User: The target is BAG family molecular chaperone regulator 1 from Caenorhabditis elegans: MKVNVSCSSVQTTIDILEENQGEDESILTLGQLRDRIATDNDVDVETMKLLHRGKFLQGADDVSLSTLNFKENDKIIVMGGKNALVDDAGFKMLMQYEKHNLSNLQKAYDLNLRDVADLERGFLEKPKQVEMGKKLEKKVKYFNEEAERHLETLDGMNIITETTPENQAKRNREKRKTLVNGIQTLLNQNDALLRRLQEYQSVLNGDIPE

The starting design is a 77-residue minibinder: SQAEQEIAELKEEMANDVRNYKNLLRNLQRTLQQLKEEGPTAQTIAEAAQTRDYMAGVQQAIPEAIQELEAKIAALQ

The predicted pose of the binder on its target:
């Protein structure tokens, strides 16, 4: 039986109540219908609602579609699922890690950048500049070590389980990738800052002419 | 006469669908009112926003359903 799925004014056709659909899995239950529609339309199954003939489809995932009075070419309208509440354990882990552990990385880089720039102004006496340069090099190197530990932690996080819907798994992978890319950008900037500091230290020590 | 029977069935279907849409809007309005009475928390604010999104979608679906039905009837005539 064919039904028409409408999501954001885009219509698609799916077959329901068919047992053998080649490579596609059969859609026989309300849960199978929800999962297929959520995946096809990139919406969150937890906050998505399916509208059929003026009613939301309600019931447990094991409810048979044969009990729901579908007719050939009936329309199913997809609502919600775009601004889902984050109740997934894996996504919640990523959000909490960002808030608690990563929120200060940008600030730490900005402070190191400022401190290197202040040192380079040359207002301190030379012995003080040498001492400060050593302290700053330690801080800049510590930033790299901390950022690399965060990358390792993110890579090892268990953000997807056997019960995680595929659309949610994709969101979790994309969120992790965004966090990794942000840290890698800061690492690249901090590597340049370390080279800049080491060049200045060489000038202070008389190794390189100005 | 087959066309006439199909048109009559489509009109009854539309009347039922419109009734269902109106009942659903009433239920969503009641849900939104209950969330407002519970007071503002992170959870009730999020649920209220979601309920308003559902209401907007249902309100839009009514004229679209009528338009689609009218097109089906025109094709049978």
């Amino acid at each position: 039986m064919k039904v028409n799925v409408s999501c954001s004014s885009v219509q698609t056709t799916i077959d329901i109540l068919e047992e053998n659909q080649g490579e596609d899995e059969s859609i026989l239950t309300l849960g199978q219908l929800r999962d297929r529609i959520a995946t096809d339309n990139d919406v969150d199954v937890e906050t998505m609602k399916l509208l059929h003939r003026g009613k939301f489809l309600q019931g447990a995932d094991d409810v048979s579609l044969s009990t729901l009075n579908f007719k050939e070419n009936d329309k199913i309208i997809v609502m919600g699922g775009k601004n889902a509440l984050v109740d997934d354990a894996g996504f919640k882990m990523l959000m909490q890690y960002e808030k608690h552990n990563l929120s200060n990385l940008q600030k730490a880089y900005d402070l190191n950048l400022r401190d290197v720039a202040d040192l380079e102004r040359g207002f301190l006496e030379k012995p003080k500049q040498v001492e400060m340069g050593k302290k700053l090099e330690k801080k800049v190197k510590y930033f790299n070590e901390e950022a690399e530990r965060h990358l390792e932690t993110l890579d090892g996080m268990n953000i997807i389980t056997e019960t995680t819907p595929e659309n949610q798994a994709k969101r979790n992978r994309e969120k992790r990738k965004t966090l990794v890319n942000g840290i890698q950008t800061l690492l690249n900037q901090n590597d340049a800052l370390l080279r800049r500091l080491q060049e200045y230290q060489s000038v202070l020590n008389g190794d390189i002419p100005e | 006469s087959q066309a006439e029977q199909e048109i009559a069935e489509l009109k009854e279907e539309m009347a039922n669908d419109v009734r269902n849409y109106k009942n659903l809007l009433r239920n969503l309005q009641r849900t939104l009112q209950q969330l407002k009475e519970e007071g503002p928390t992170a959870q009730t604010i999020a649920e209220a926003a979601q309920t308003r999104d559902y209401m907007a979608g249902v309100q839009q679906a009514i004229p679209e359903a009528i338009q689609e039905l009218e097109a089906k009837i025109a094709a049978l005539q």

How does it sit on the target?

Advisor: Every structure and outcome here is a computer prediction, with nothing measured. On the binder's first helix, Glu13 and Asp17 form salt bridges with target Arg53, while Asn20, Tyr21 and Leu24 cover target Leu51 and the loop from Arg53 to Phe56. On its second helix, Tyr54 and Val58 rest against target Met79, and Glu68 pairs with target Lys75.

User: What does L24I do?

Advisor: Predicted affinity is about the same, so the start remains the incumbent, the best design so far. Isoleucine keeps leucine's contact with target Phe56 and adds Leu51, but the binder shifts and loses its salt bridge to target Lys75.

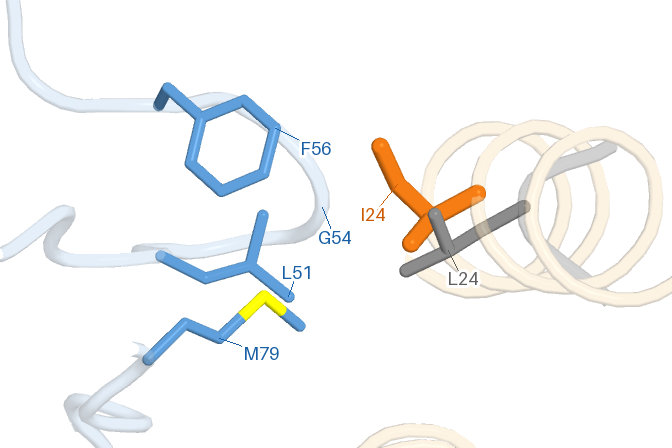
L24I near target Leu51, Gly54, Phe56 and Met79, with the old side chain gray, the new one orange and target residues blue. Only one of the repeated predictions is pictured each time, with dashes for its possible hydrogen bonds; the text counts only contacts that most of the models share.

User: And L24Q together with G57M?

Advisor: The modelled interface improves greatly, and this mutant becomes the incumbent. Binder Gln24 lies against target Leu51 and Phe56, and its amide hydrogen-bonds to the Gly54 backbone, which leucine's side chain cannot do. On the second helix, Met57 covers target Ile77 and Met79, where glycine only grazed Met79. This mutant alone cannot divide the credit between the changes.

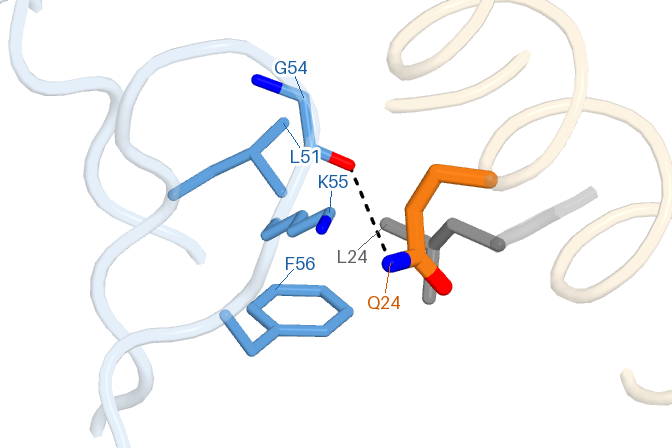
L24Q beside target Leu51, Gly54, Lys55 and Phe56.

User: What about T44H, in the second helix?

Advisor: It is predicted to bind far more weakly. Neither threonine nor histidine holds a steady contact with the target here. The binder repositions, but the local contacts do not explain the loss.

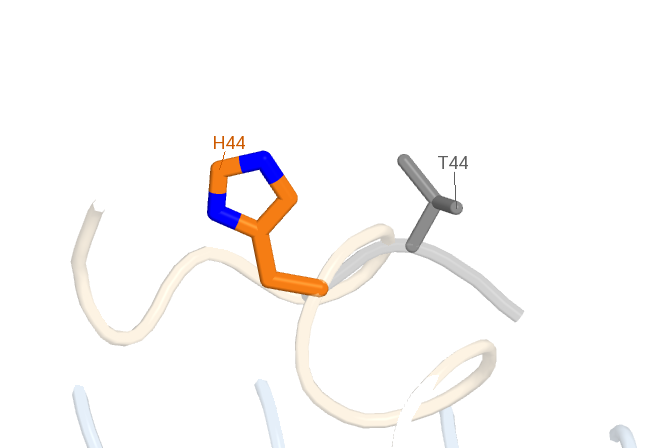
T44H, with no target residue near enough to draw.

User: How does Q60S fare?

Advisor: It performs about level in silico, so Gln60 stays. Glutamine hydrogen-bonds to target Ser9, which the shorter serine hardly reaches. That bond seems dispensable, or is offset by new contacts elsewhere.

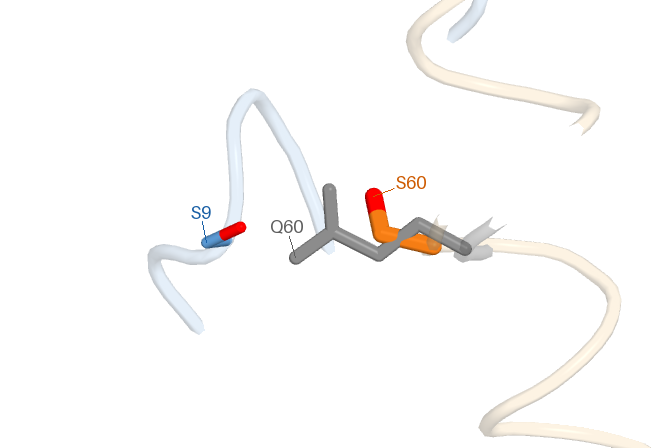
Q60S beside target Ser9.

User: And I45S?

Advisor: Predicted affinity decreases. Neither side chain engages the target steadily, though the binder moves and its Gln24 loses touch with target Phe56. The effect may be indirect, through how the second helix sits.

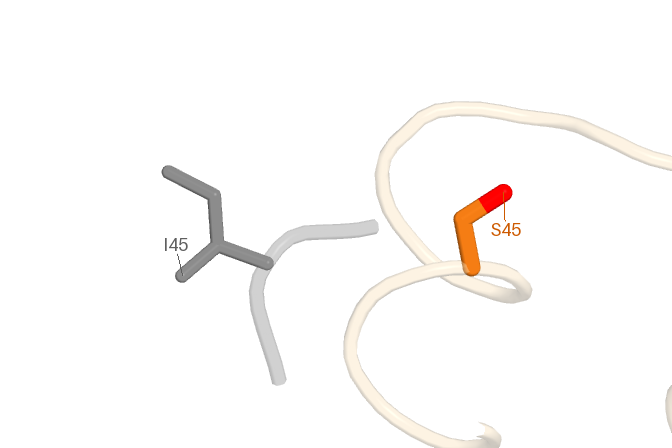
I45S, with no target residue within drawing range.

User: What happens with T44S?

Advisor: The modelled interface is essentially unchanged in quality, and the incumbent stands. Serine keeps threonine's hydroxyl and likewise makes no lasting target contact. Set beside histidine, this suggests that a small side chain suits the position.

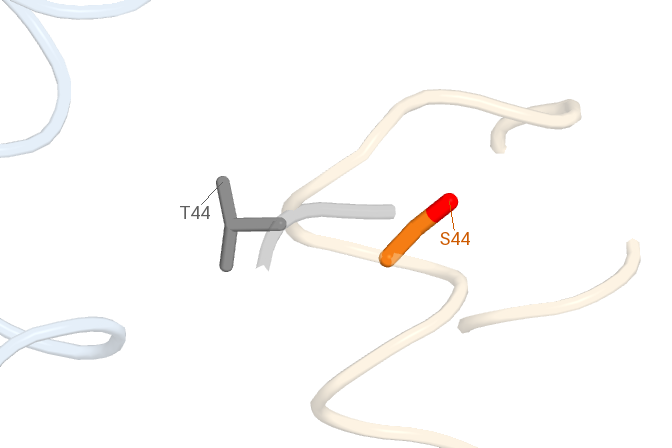
T44S, shown without any nearby target residue.

User: Back on the first helix, what about L28I?

Advisor: Predicted affinity holds roughly steady, so the change is not kept. Leucine has no stable target contact, and its equally hydrophobic isomer only brushes target Met79.

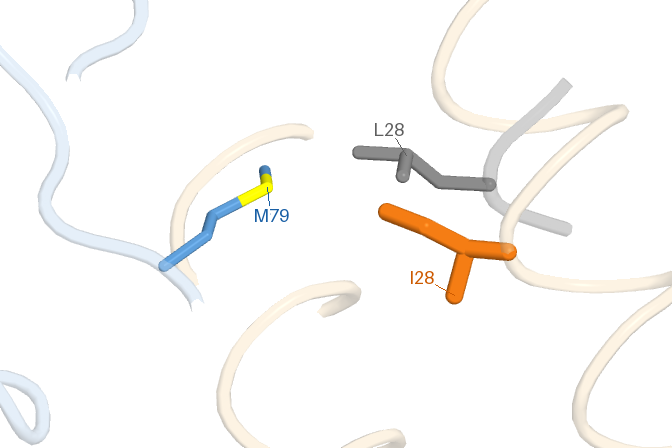
L28I near target Met79.

User: And D17S combined with A42E?

Advisor: The pair is predicted to bind about as tightly as the incumbent, and neither change is carried forward. Binder Ser17 still touches target Arg53 but gives up aspartate's salt bridge, while position 42 has no steady partner before or after. New contacts, including a hydrogen bond from binder Glu13 to target Asn69, may compensate.

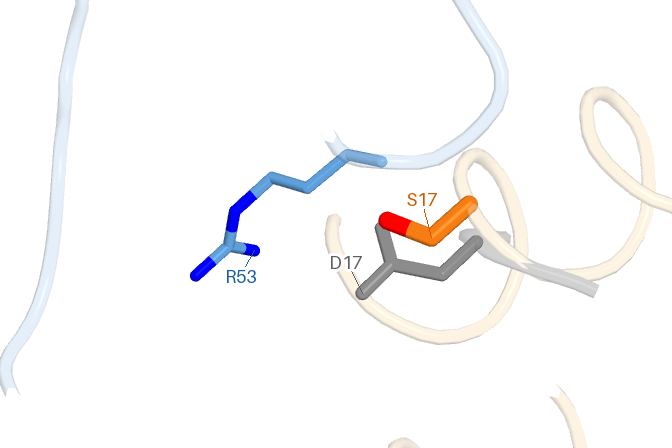
D17S beside target Arg53.

User: What does Q24G do?

Advisor: This mutant underperforms badly in silico. Without a side chain, position 24 loses both its packing against target Leu51 and Phe56 and its hydrogen bond to the Gly54 backbone. Glycine also tends to loosen helices, so either effect could contribute.

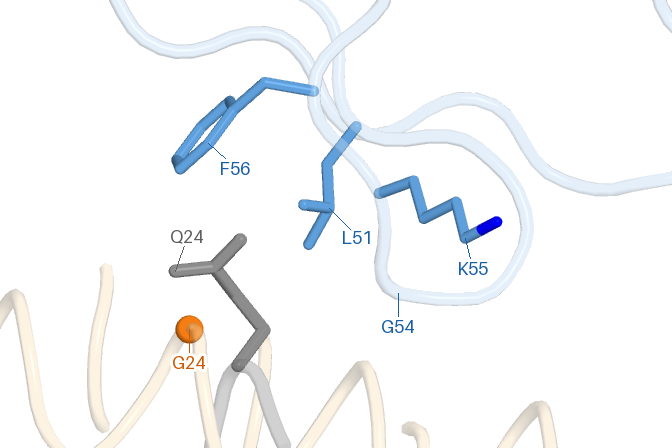
Q24G facing target Leu51, Gly54, Lys55 and Phe56.

User: How about Y54L, on the second helix?

Advisor: The modelled interface deteriorates sharply. Leucine retains tyrosine's contact with target Met79 and even reaches Lys49, but the binder shifts: its Glu13 loses a salt bridge to target Lys71, and its Gln24 leaves target Leu51. The larger aromatic ring may help seat both helices.

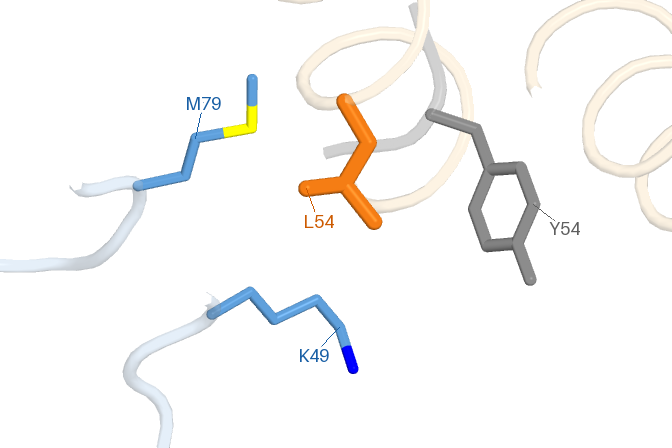
Y54L near target Lys49 and Met79.

User: And I45M?

Advisor: Predicted affinity is lower. Unlike isoleucine, the long, flexible methionine reaches target Thr178 and Leu179. Meanwhile binder Asp17 loses its salt bridge to target Arg53, and binder Tyr21 parts from target Leu51. The added contacts apparently fail to repay those lost at the main site.

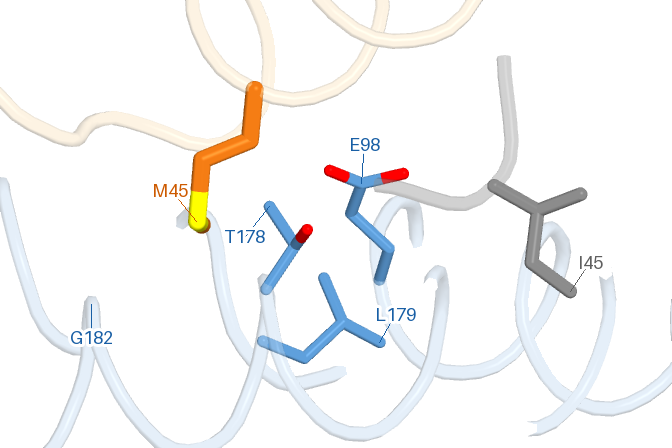
I45M among target Glu98, Thr178, Leu179 and Gly182.

User: What about N20I with Q24L?

Advisor: Predicted affinity decreases steeply, and the binder cannot be placed reliably. In the incumbent, Asn20 and Gln24 hydrogen-bond to the target backbone at Arg53 and Gly54, respectively. Hydrocarbon side chains cannot make those bonds, a plausible cause, though neither change is isolated here.

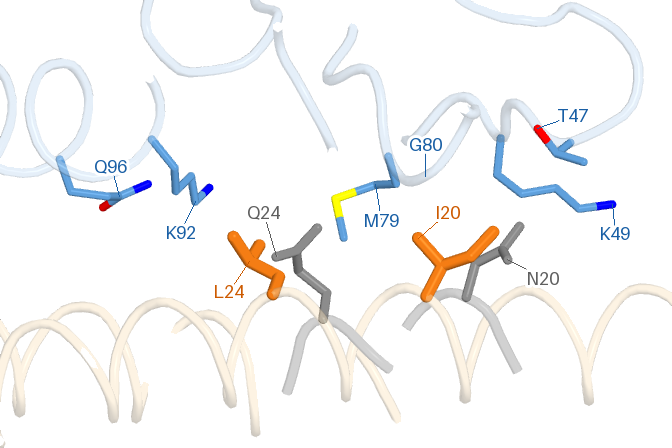
N20I and Q24L, drawn with target Thr47, Lys49, Met79, Gly80, Lys92 and Gln96.

User: And Q24L with T44S?

Advisor: This mutant is predicted to bind much more weakly. Binder Leu24 still nestles against target Leu51 and Phe56 but lacks the bond to Gly54, and binder Ser44 has no steady partner. Since T44S alone is neutral, Q24L is the likely cause, which suggests that glutamine's hydrogen bond matters beyond its packing.

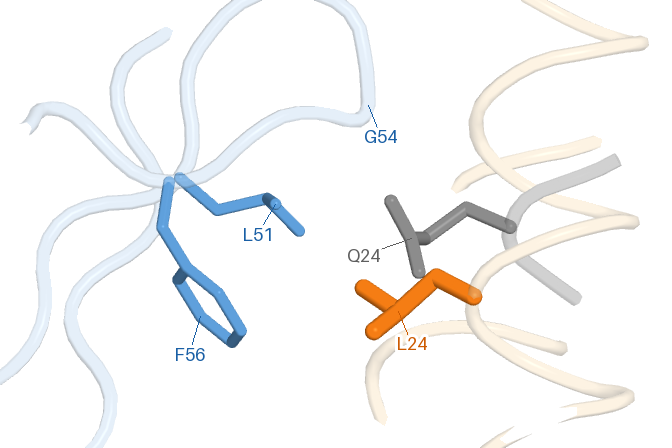
Q24L beside target Leu51, Gly54 and Phe56.

User: What does L69Y do, late in the second helix?

Advisor: It slightly outperforms the incumbent in silico and takes its place. Leucine has no regular target contact, whereas the longer tyrosine just reaches target Arg53. A ring with a hydroxyl can suit arginine, but so light a touch is only a tentative explanation.

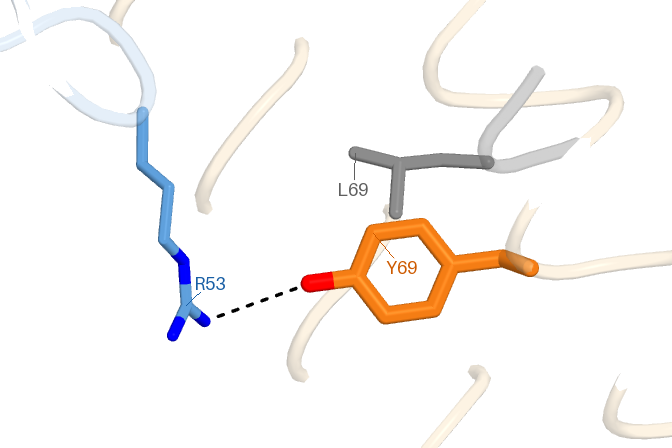
L69Y near target Arg53.

User: How does D17Q fare?

Advisor: Predicted affinity is far lower. Neutral glutamine stays against target Arg53 without aspartate's salt bridge, and binder Glu13 loses its own bridge to target Lys71. Charge alone may not explain this, because serine is tolerated here alongside A42E in an earlier incumbent. Glutamine's extra length may also unsettle the fit.

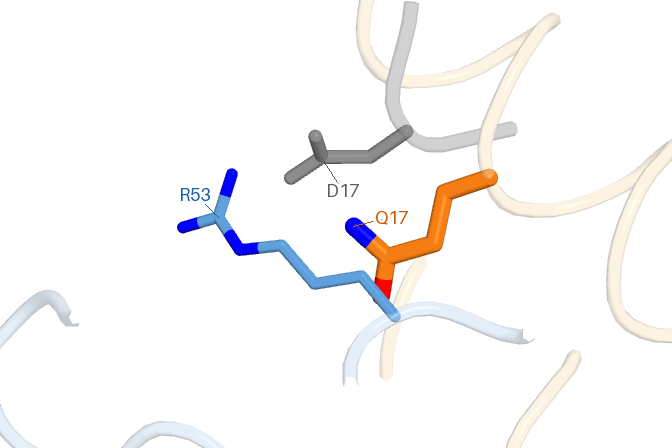
D17Q beside target Arg53.

User: And M57Q?

Advisor: Predicted affinity increases, making this the incumbent. Methionine lies across target Ser6, Cys7, Ser8 and Ile77. Glutamine keeps the Ile77 contact, meets Ser9 and hydrogen-bonds to Ser6. An amide of similar reach seems a better match for this serine-rich patch.

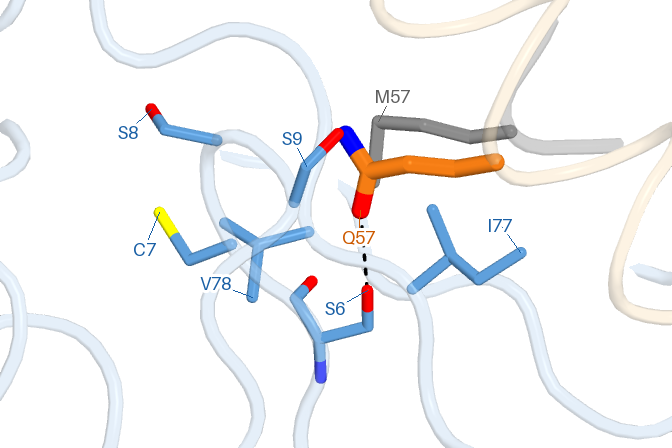
M57Q with target Ser6 through Ser9, Ile77 and Val78.

User: What about Q50N?

Advisor: Predicted binding is much the same, so Gln50 remains. On the second helix, glutamine skims target Gly80, and the shorter asparagine skims target Lys82, Leu85 and Arg171 instead. Neither appears to be an anchor.

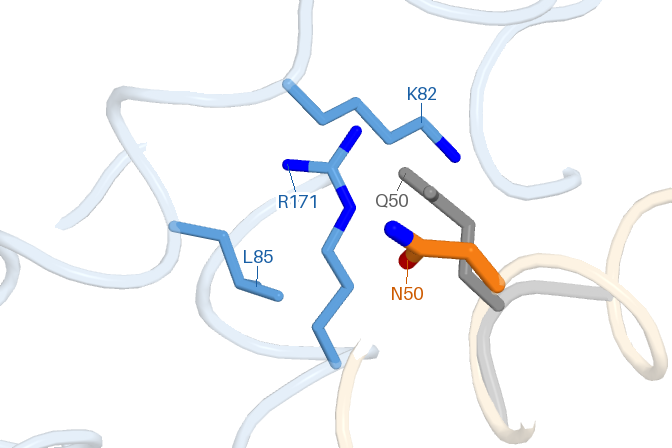
Q50N near target Lys82, Leu85 and Arg171.

User: Which design comes out best overall?

Advisor: The one carrying L24Q, G57Q (by way of methionine) and L69Y: SQAEQEIAELKEEMANDVRNYKNQLRNLQRTLQQLKEEGPTAQTIAEAAQTRDYMAQVQQAIPEAIQEYEAKIAALQ

It is predicted to bind far more tightly than the start, and its interface is modelled with confidence.

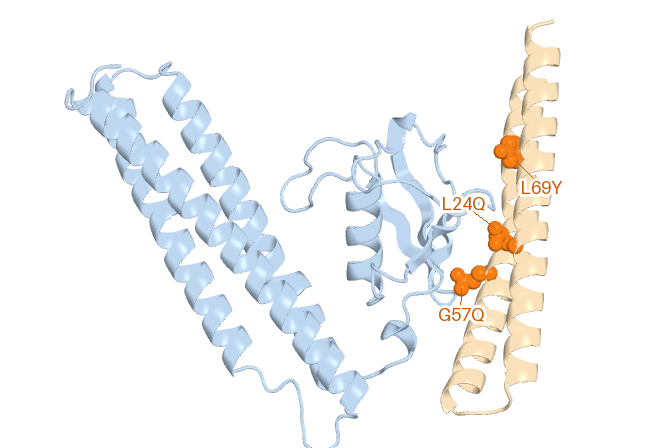
The whole final complex, with the target pale blue, the binder pale orange and side chains that differ from the start as orange spheres.

User: So what does this target want from a binder?

Advisor: The predictions favor side chains that pack and hydrogen-bond at once. Glutamine at binder position 24 covers target Leu51 and Phe56 while bonding to the Gly54 backbone, and glutamine at 57 joins target Ile77 and Ser6. Tyrosine at 54 rests on target Met79 and bonds to the Gly80 backbone.

Around target Arg53, the favored design keeps acidic Glu13 and Asp17, with Asn20 and Tyr21 along the same target loop. Its Tyr69, a slight gain, hydrogen-bonds to that arginine in the final complex, and its Glu64 pairs with target Lys75.

The predictions argue against glycine or a purely hydrophobic side chain at binder position 24, leucine at 54 and glutamine at 17. They also favor keeping position 44 small and Ile45 in place, even though neither steadily touches the target.